# Substitutions in a nanobody designed against a bacterial ferredoxin

The target was a bacterial ferredoxin.

Target sequence: MGRFQKHIFVCINERKSGDTRGCCTSRGSLKLLDHLKGRVHELGLKKKVRVNKSGCLDACSQGPTMVIYPDDIWYAPRTKEDMEEILIEHIQNNRPVEKLVISYK

Starting nanobody, numbered sequentially along the chain: QVQLQESGGGLVQPGGSLRLSCAASGFTSSGDLESWVRQAPGEGREWVSTISWKRGKLYYADSVKGRFTIARDNVKNTLYLLMDSLKSDDTAVYYCARDGDSYYGTWYWGQGTQVTVSS

The two are predicted to dock like this:
Amino acid sequence: MGRFQKHIFVCINERKSGDTRGCCTSRGSLKLLDHLKGRVHELGLKKKVRVNKSGCLDACSQGPTMVIYPDDIWYAPRTKEDMEEILIEHIQNNRPVEKLVISYK
Amino acid sequence: QVQLQESGGGLVQPGGSLRLSCAASGFTSSGDLESWVRQAPGEGREWVSTISWKRGKLYYADSVKGRFTIARDNVKNTLYLLMDSLKSDDTAVYYCARDGDSYYGTWYWGQGTQVTVSS
Repeated sequence: MGRFQKHIFVCINERKSGDTRGCCTSRGSLKLLDHLKGRVHELGLKKKVRVNKSGCLDACSQGPTMVIYPDDIWYAPRTKEDMEEILIEHIQNNRPVEKLVISYK
Repeated sequence: QVQLQESGGGLVQPGGSLRLSCAASGFTSSGDLESWVRQAPGEGREWVSTISWKRGKLYYADSVKGRFTIARDNVKNTLYLLMDSLKSDDTAVYYCARDGDSYYGTWYWGQGTQVTVSS
């Protein structure tokens, strides 16, 4: 058994004023990160699930962005409800939430 | 003074049914996410079910799918868990929880109601 069954990185990248690309922080990623970390704690998942903040994941134009390993599935949740759905379906039950996956190959 | 209060727990034989209720008071606004979570003696918390009632989405843990139903009465602001085909493994204290919509992701929790399934 590996150390974590799921390791999640949530982008909190911040860009300087004048950058025409958006950033994950300006799109609300901190609120989403805090929601997910809180729920993982409250549901007793911290031994198996790790959530980290991350700098740029090179996808902030689609942000807020996050990735789940080992699955290597990338998401752009917009709301706490989107993040809760990812927690329930993918993180807990291994069912990726296709509508929130970033389409990129 | 936000409060959640569970009721409807009790002792039931295997194969039996119970309906749990969670009454909410003191809320000035309604978040979308409400959950049932259970905890058996000596074990960690186990998520049971979540409803996103504004989106019409229902979610269940695999261990309860097909046996439990989450429902909400929006007029009474009351959450339910209808439990059928109960097994001894379902014995636990059942808590309801509601998203407080705070910056830190704080959820409000009830005090719990005991469900005991005993042959």

Every structure and binding effect described here was predicted by computation, not measured.

## K54S

The first candidate replaced K54, a lysine in the binder's CDR2 loop that had no consistent contact with the target, with serine. The substitution was predicted to destabilize the complex, and the starting design remained the parent sequence. The candidate could not be placed reliably on the target. Contacts did not explain this, although losing a positive charge near an acidic surface may have mattered.

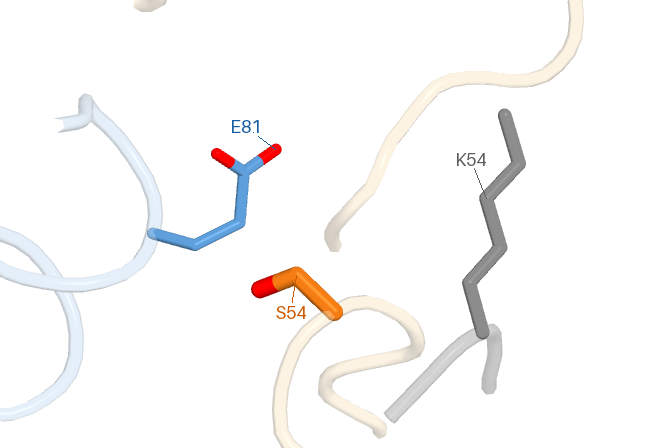
K54S overlaid on the parent pose near target E81, with the old side chain in gray, the new one in orange and the target in blue. Dashes in these pictures mark polar contacts in a single prediction; some don't hold up in repeat predictions, and the text doesn't count them.

## W107Y

Binder W107, in CDR3, rested against target H35, R39 and E42 along a helix. Changing it to tyrosine was predicted to destabilize the complex, so the substitution was dropped. No dependable binding arrangement emerged, perhaps because the smaller, more polar ring covered this patch less well.

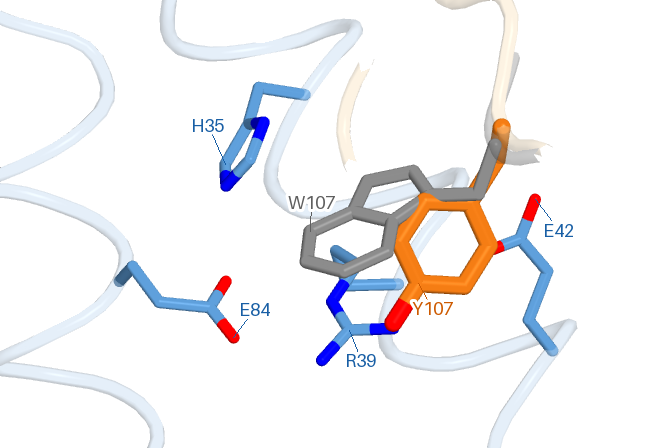
W107Y overlaid on the parent pose, with target H35, R39, E42 and E84.

## T106K

Lysine replaced binder T106, a CDR3 residue without a persistent target contact. This was predicted to stabilize the complex, and the candidate became the parent sequence. K106 found no regular partner either, but binder framework residue V37 now lay against target L43. Longer-range attraction to the acidic site was a possible cause that the contacts could not confirm.

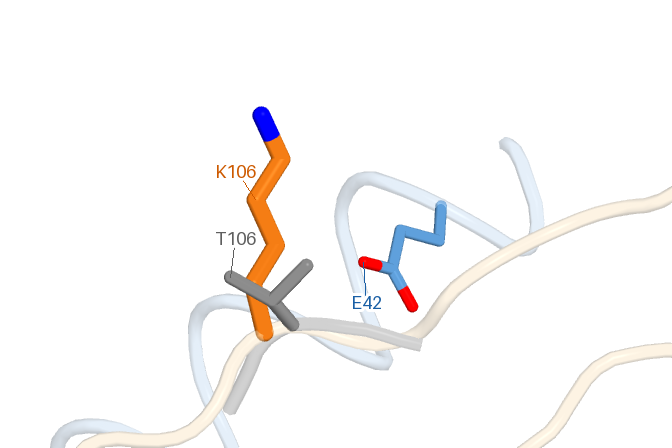
T106K shown with target E42.

## W107F

Binder W107, still lying across target H35, R39 and E42, was changed to phenylalanine. Strong destabilization of the complex was predicted, and the parent sequence was kept. The candidate's position on the target was uncertain. In this background, the interface may have depended on the broad ring system of tryptophan.

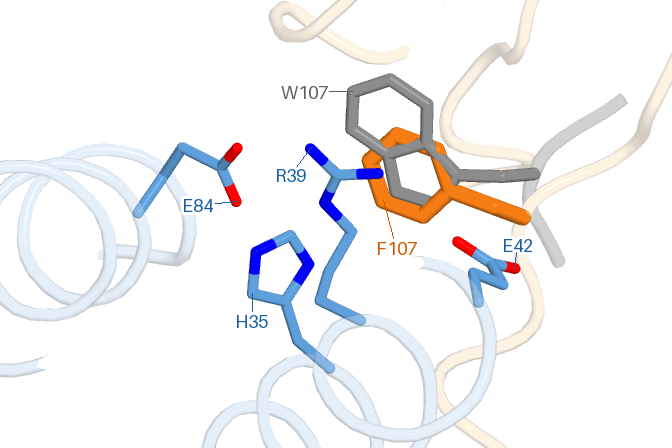
W107F shown with target H35, R39, E42 and E84.

## Y59E

In CDR2, binder Y59 leaned on target E85 and I88. Glutamate at this position was predicted to destabilize the complex greatly and was not adopted. No reliable pose was found. The substitution probably removed nonpolar cover from target I88 while bringing a negative charge toward target E85 and E89.

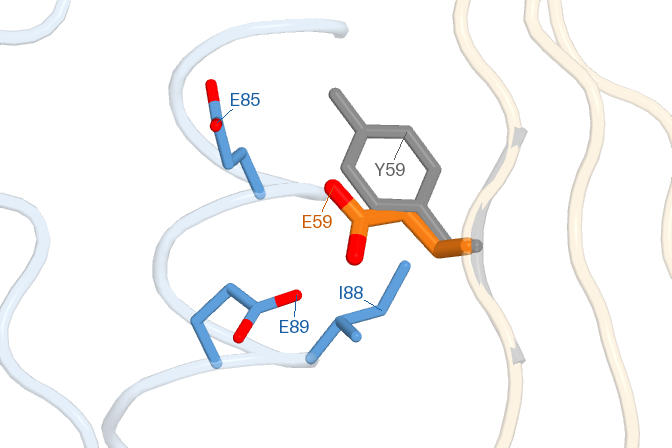
Y59E overlaid on the parent pose, with target E85, I88 and E89.

## K57W

Tryptophan replaced binder K57, a CDR2 lysine close to the similarly charged target K99. The prediction was a much less stable complex, so lysine stayed. The binding geometry was unresolved. Any relief from repulsion may have been outweighed by the bulky ring or by the loss of positive charge over a mostly acidic site.

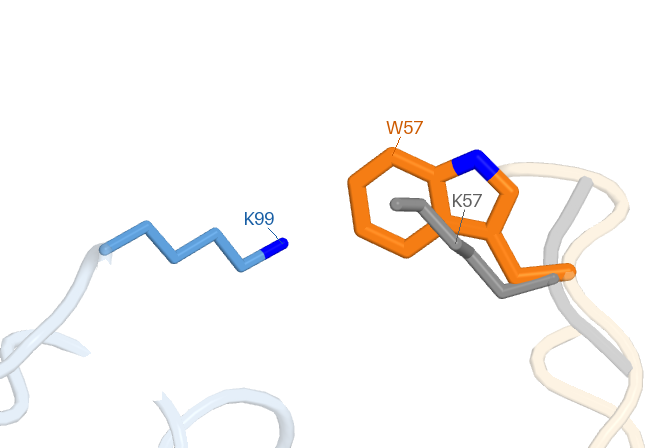
K57W overlaid on the parent pose near target K99.

## Y59Q

This candidate exchanged binder Y59, which touched target E85 and I88, for glutamine. It was predicted to destabilize the complex severely and was set aside. Like the glutamate candidate, it lacked a convincing pose. Because glutamine is neutral, repulsion could not account for both results, and lost packing against the target helix was the likelier shared cause.

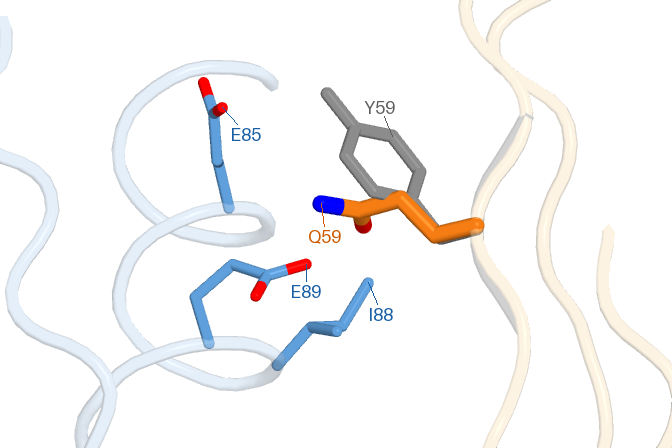
Y59Q overlaid on the parent pose, with target E85, I88 and E89.

## W107Y with K106 present

Tyrosine again replaced binder W107 over target H35, R39 and E42, this time in the parent sequence carrying K106. The substitution was predicted to destabilize the complex strongly and was discarded. No trustworthy placement resulted, suggesting that the neighboring lysine could not make up for the change of ring.

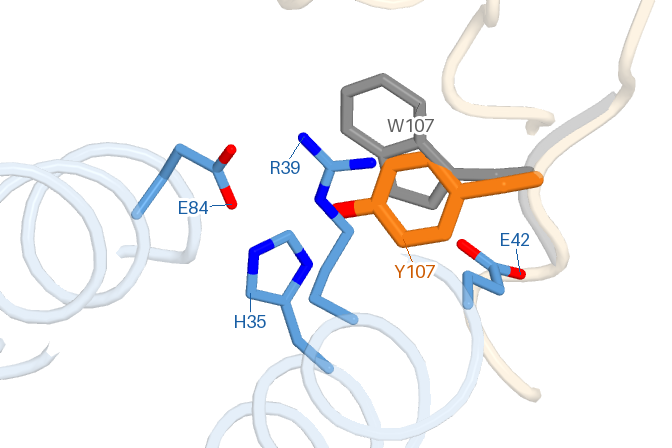
W107Y overlaid on the parent pose beside target H35, R39, E42 and E84.

## D99S, Y103V and Y104M

Three binder CDR3 residues changed together: D99 to serine, Y103 to valine and Y104 to methionine. D99 had formed a salt bridge with target K80, Y103 had rested on target K31, and Y104 had grazed target D34. The set was predicted to destabilize the complex substantially, leaving the parent sequence unchanged. New contacts could not be assigned. Losing the salt bridge was a plausible cause, but its effect could not be separated from that of losing the rings.

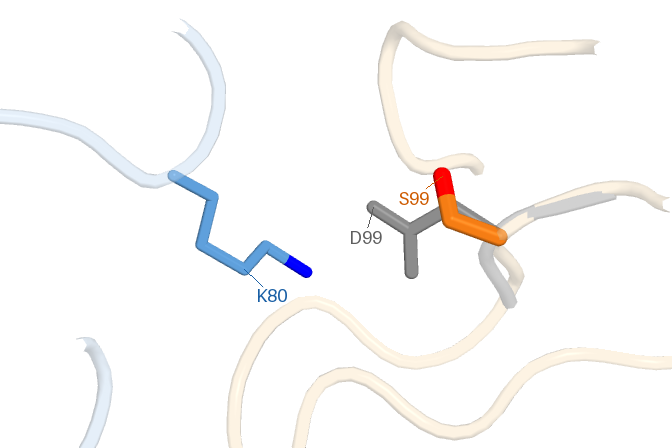
D99S overlaid on the parent pose near target K80.

## D32S, S102K and W107Y

This candidate combined D32S in CDR1 with S102K and W107Y in CDR3. Binder D32 had pressed against the similarly charged target E81, S102 had made a backbone hydrogen bond to target K80, and W107 had covered target H35, R39 and E42. Together the substitutions were predicted to destabilize the complex greatly, and the candidate was dropped. Its pose was uncertain. W107Y, already unfavorable alone, may have been enough to explain the result.

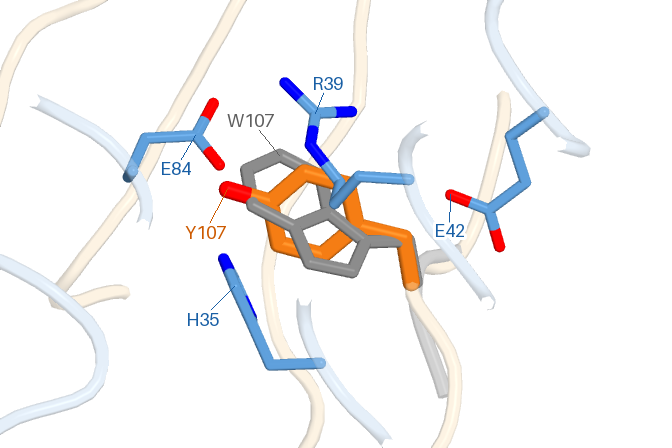
W107Y from this combination, overlaid on the parent pose with target H35, R39, E42 and E84.

## T50R

Binder T50, in CDR2, sat against target I88. With arginine in its place, the complex was predicted to be heavily destabilized, so threonine was retained. No well-defined pose emerged. A long, charged side chain probably fitted poorly at this nonpolar contact, despite the acidic residues nearby.

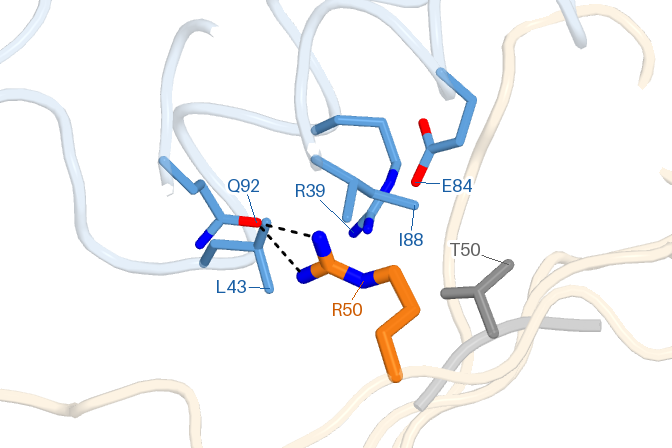
T50R shown with target R39, L43, E84, I88 and Q92.

## L33F, Y103P and K106S

L33F in CDR1 was combined with Y103P and K106S in CDR3. Binder L33 had contacted target E81 and E84, Y103 had touched target K31, and K106 had no regular partner. The combination was predicted to destabilize the complex sharply and was not carried forward. It could not be positioned with confidence. Crowding at position 33, an altered loop and the lost charge were all possible contributors.

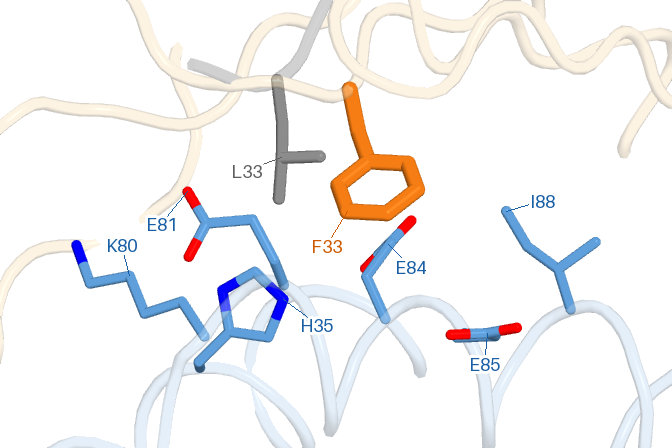
L33F shown with target H35, K80, E81, E84, E85 and I88.

## D32H

Histidine replaced binder D32, whose negative charge lay against target E81. The predicted stability of the complex was essentially unchanged, and the parent sequence stood. H32 made no lasting target contact, while binder R55 gained a hydrogen bond to target T79. Relief from repulsion may have been offset by lost packing.

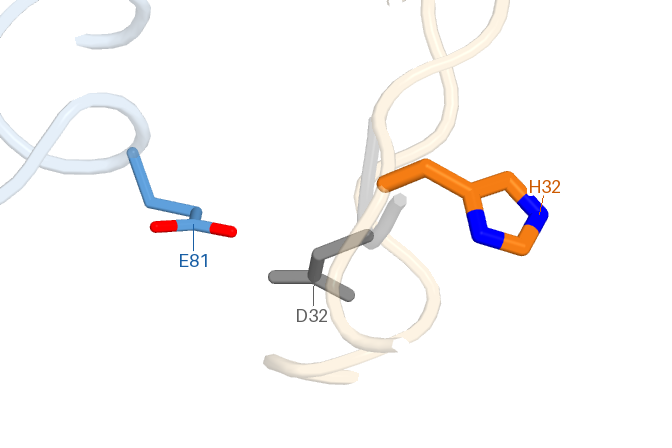
D32H shown with target E81.

## L33D

Binder L33, nestled against target E81 and E84, was changed to aspartate. A large destabilization of the complex was predicted, and leucine was kept. No credible arrangement was obtained, probably because the substitution traded a nonpolar contact for a negative charge beside two glutamates.

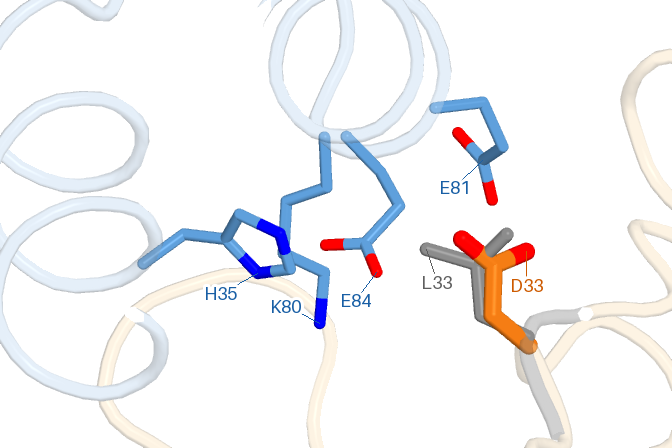
L33D overlaid on the parent pose, with target H35, K80, E81 and E84.

## D32S

Serine was introduced alone in place of binder D32, the acidic neighbor of target E81. The substitution was predicted to stabilize the complex and joined T106K in the parent sequence. S32 formed a hydrogen bond with target E81. Elsewhere, binder R55 gained a hydrogen bond to target T79, binder K57 a salt bridge with target E85, and binder D101 a backbone hydrogen bond to target K80. Histidine had also removed the negative charge, without benefit, so the advantage of serine probably lay in offering a small hydrogen-bond donor.

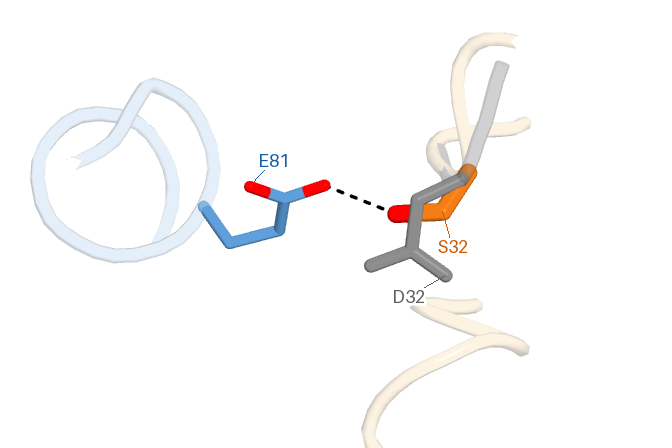
D32S shown with target E81.

## S52I, Y59R and W107F

This candidate combined S52I and Y59R in CDR2 with W107F in CDR3. Binder S52 had only brushed target E81, Y59 had rested on target E85 and I88, and W107 had spanned target H35, R39 and E42. The set was predicted to stabilize the complex, and all three substitutions entered the parent sequence.

Binder I52 fitted against target E81, E84, E85 and I88. Binder R59 contacted target I88, E89 and R95, forming a salt bridge with E89 despite the nearby positive charge of R95. Binder F107 touched target H35 and R39 but not E42. Binder S32, T50 and R55 gained packing against target E81, E84 and D82, respectively. Binder V37 lost its contact with target L43, and binder K57 and K65 no longer lay close to the like charges of target K99 and R95.

Broader coverage of the acidic helix and the new salt bridge may have compensated for phenylalanine, which had been strongly unfavorable alone in an earlier parent sequence. No single substitution could be credited.

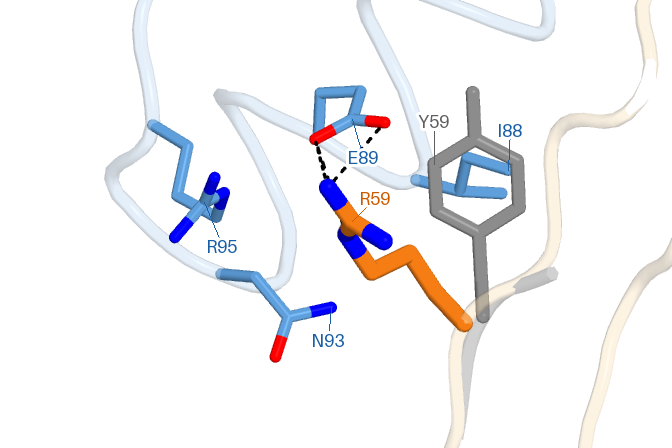
Y59R with the previous binder overlaid on the new pose, beside target I88, E89, N93 and R95.

## S32D, Y103E and Y104H

The reversion S32D was combined with Y103E and Y104H. Binder S32 had touched and hydrogen-bonded to target E81. In this parent sequence, binder Y103 lay against target K80 and E81 and hydrogen-bonded to both, while Y104 rested on target K31. The substitutions were predicted to destabilize the complex severely and were rejected. No reliable pose remained. Placing two carboxylates near target E81 was a likely cause, though the individual effects were not isolated.

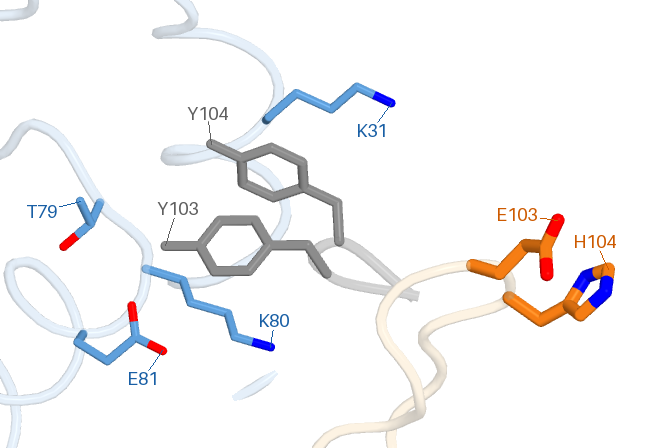
Y103E and Y104H overlaid on the parent pose, with target K31, T79, K80 and E81.

## Y103P

Proline alone replaced binder Y103, which had packing contacts and hydrogen bonds with target K80 and E81. It was predicted neither to stabilize nor to destabilize the complex appreciably, and tyrosine was kept. P103 only skimmed target K80, while binder S102 gained a backbone hydrogen bond to that residue. The loop may have compensated, leaving the tyrosine less important than its contacts suggested.

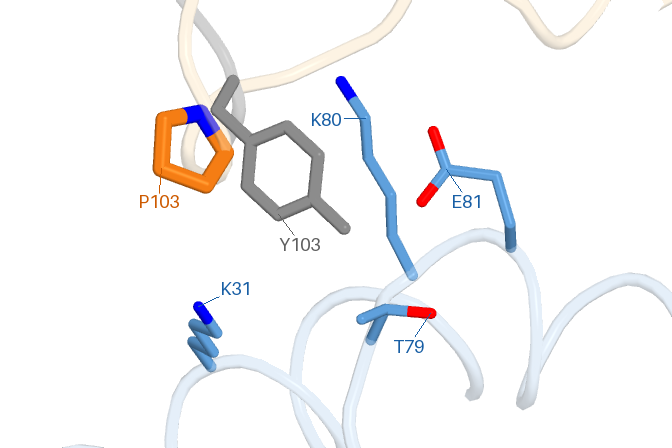
Y103P shown with target K31, T79, K80 and E81.

## The resulting design and the target's preferences

The best design carried D32S, S52I, Y59R, T106K and W107F. Its complex was predicted to be far more stable than that of the starting design, with moderate confidence in the modelled interface.

Final sequence: QVQLQESGGGLVQPGGSLRLSCAASGFTSSGSLESWVRQAPGEGREWVSTIIWKRGKLRYADSVKGRFTIARDNVKNTLYLLMDSLKSDDTAVYYCARDGDSYYGKFYWGQGTQVTVSS

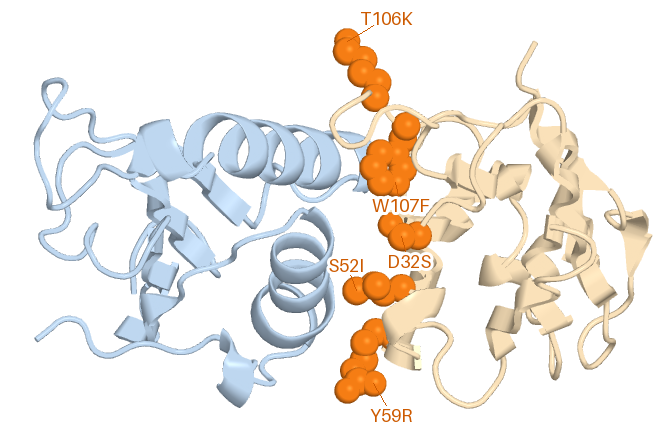
The whole final complex, with the target in pale blue, the binder in pale orange and the side chains that differ from the start as orange spheres.

The predictions favored a binder that covered the target's acidic helix from K80 to E89 with uncharged side chains and placed complementary charges around them. Binder L33, T50 and I52 supplied the packing. Binder R55, K57 and R59 formed salt bridges among target D82, E85 and E89, and binder D99 paired with target K80. A small hydrogen-bond donor suited binder position 32, and lysine was favored at 106 without a direct contact.

Binder position 59 appeared to need a side chain able to lie against target I88, either tyrosine or, in combination, arginine. Position 107 held an aromatic ring against target H35 and R39. Tryptophan was preferred there in single substitutions, and phenylalanine was accepted only alongside S52I and Y59R. Position 103 tolerated proline in the final background.

The predictions disfavored acidic residues at binder positions 32, 33 and 59, all facing target glutamates. They also argued against glutamine at 59, arginine at 50, tyrosine at 107, and the lysine-removing substitutions K54S and K57W.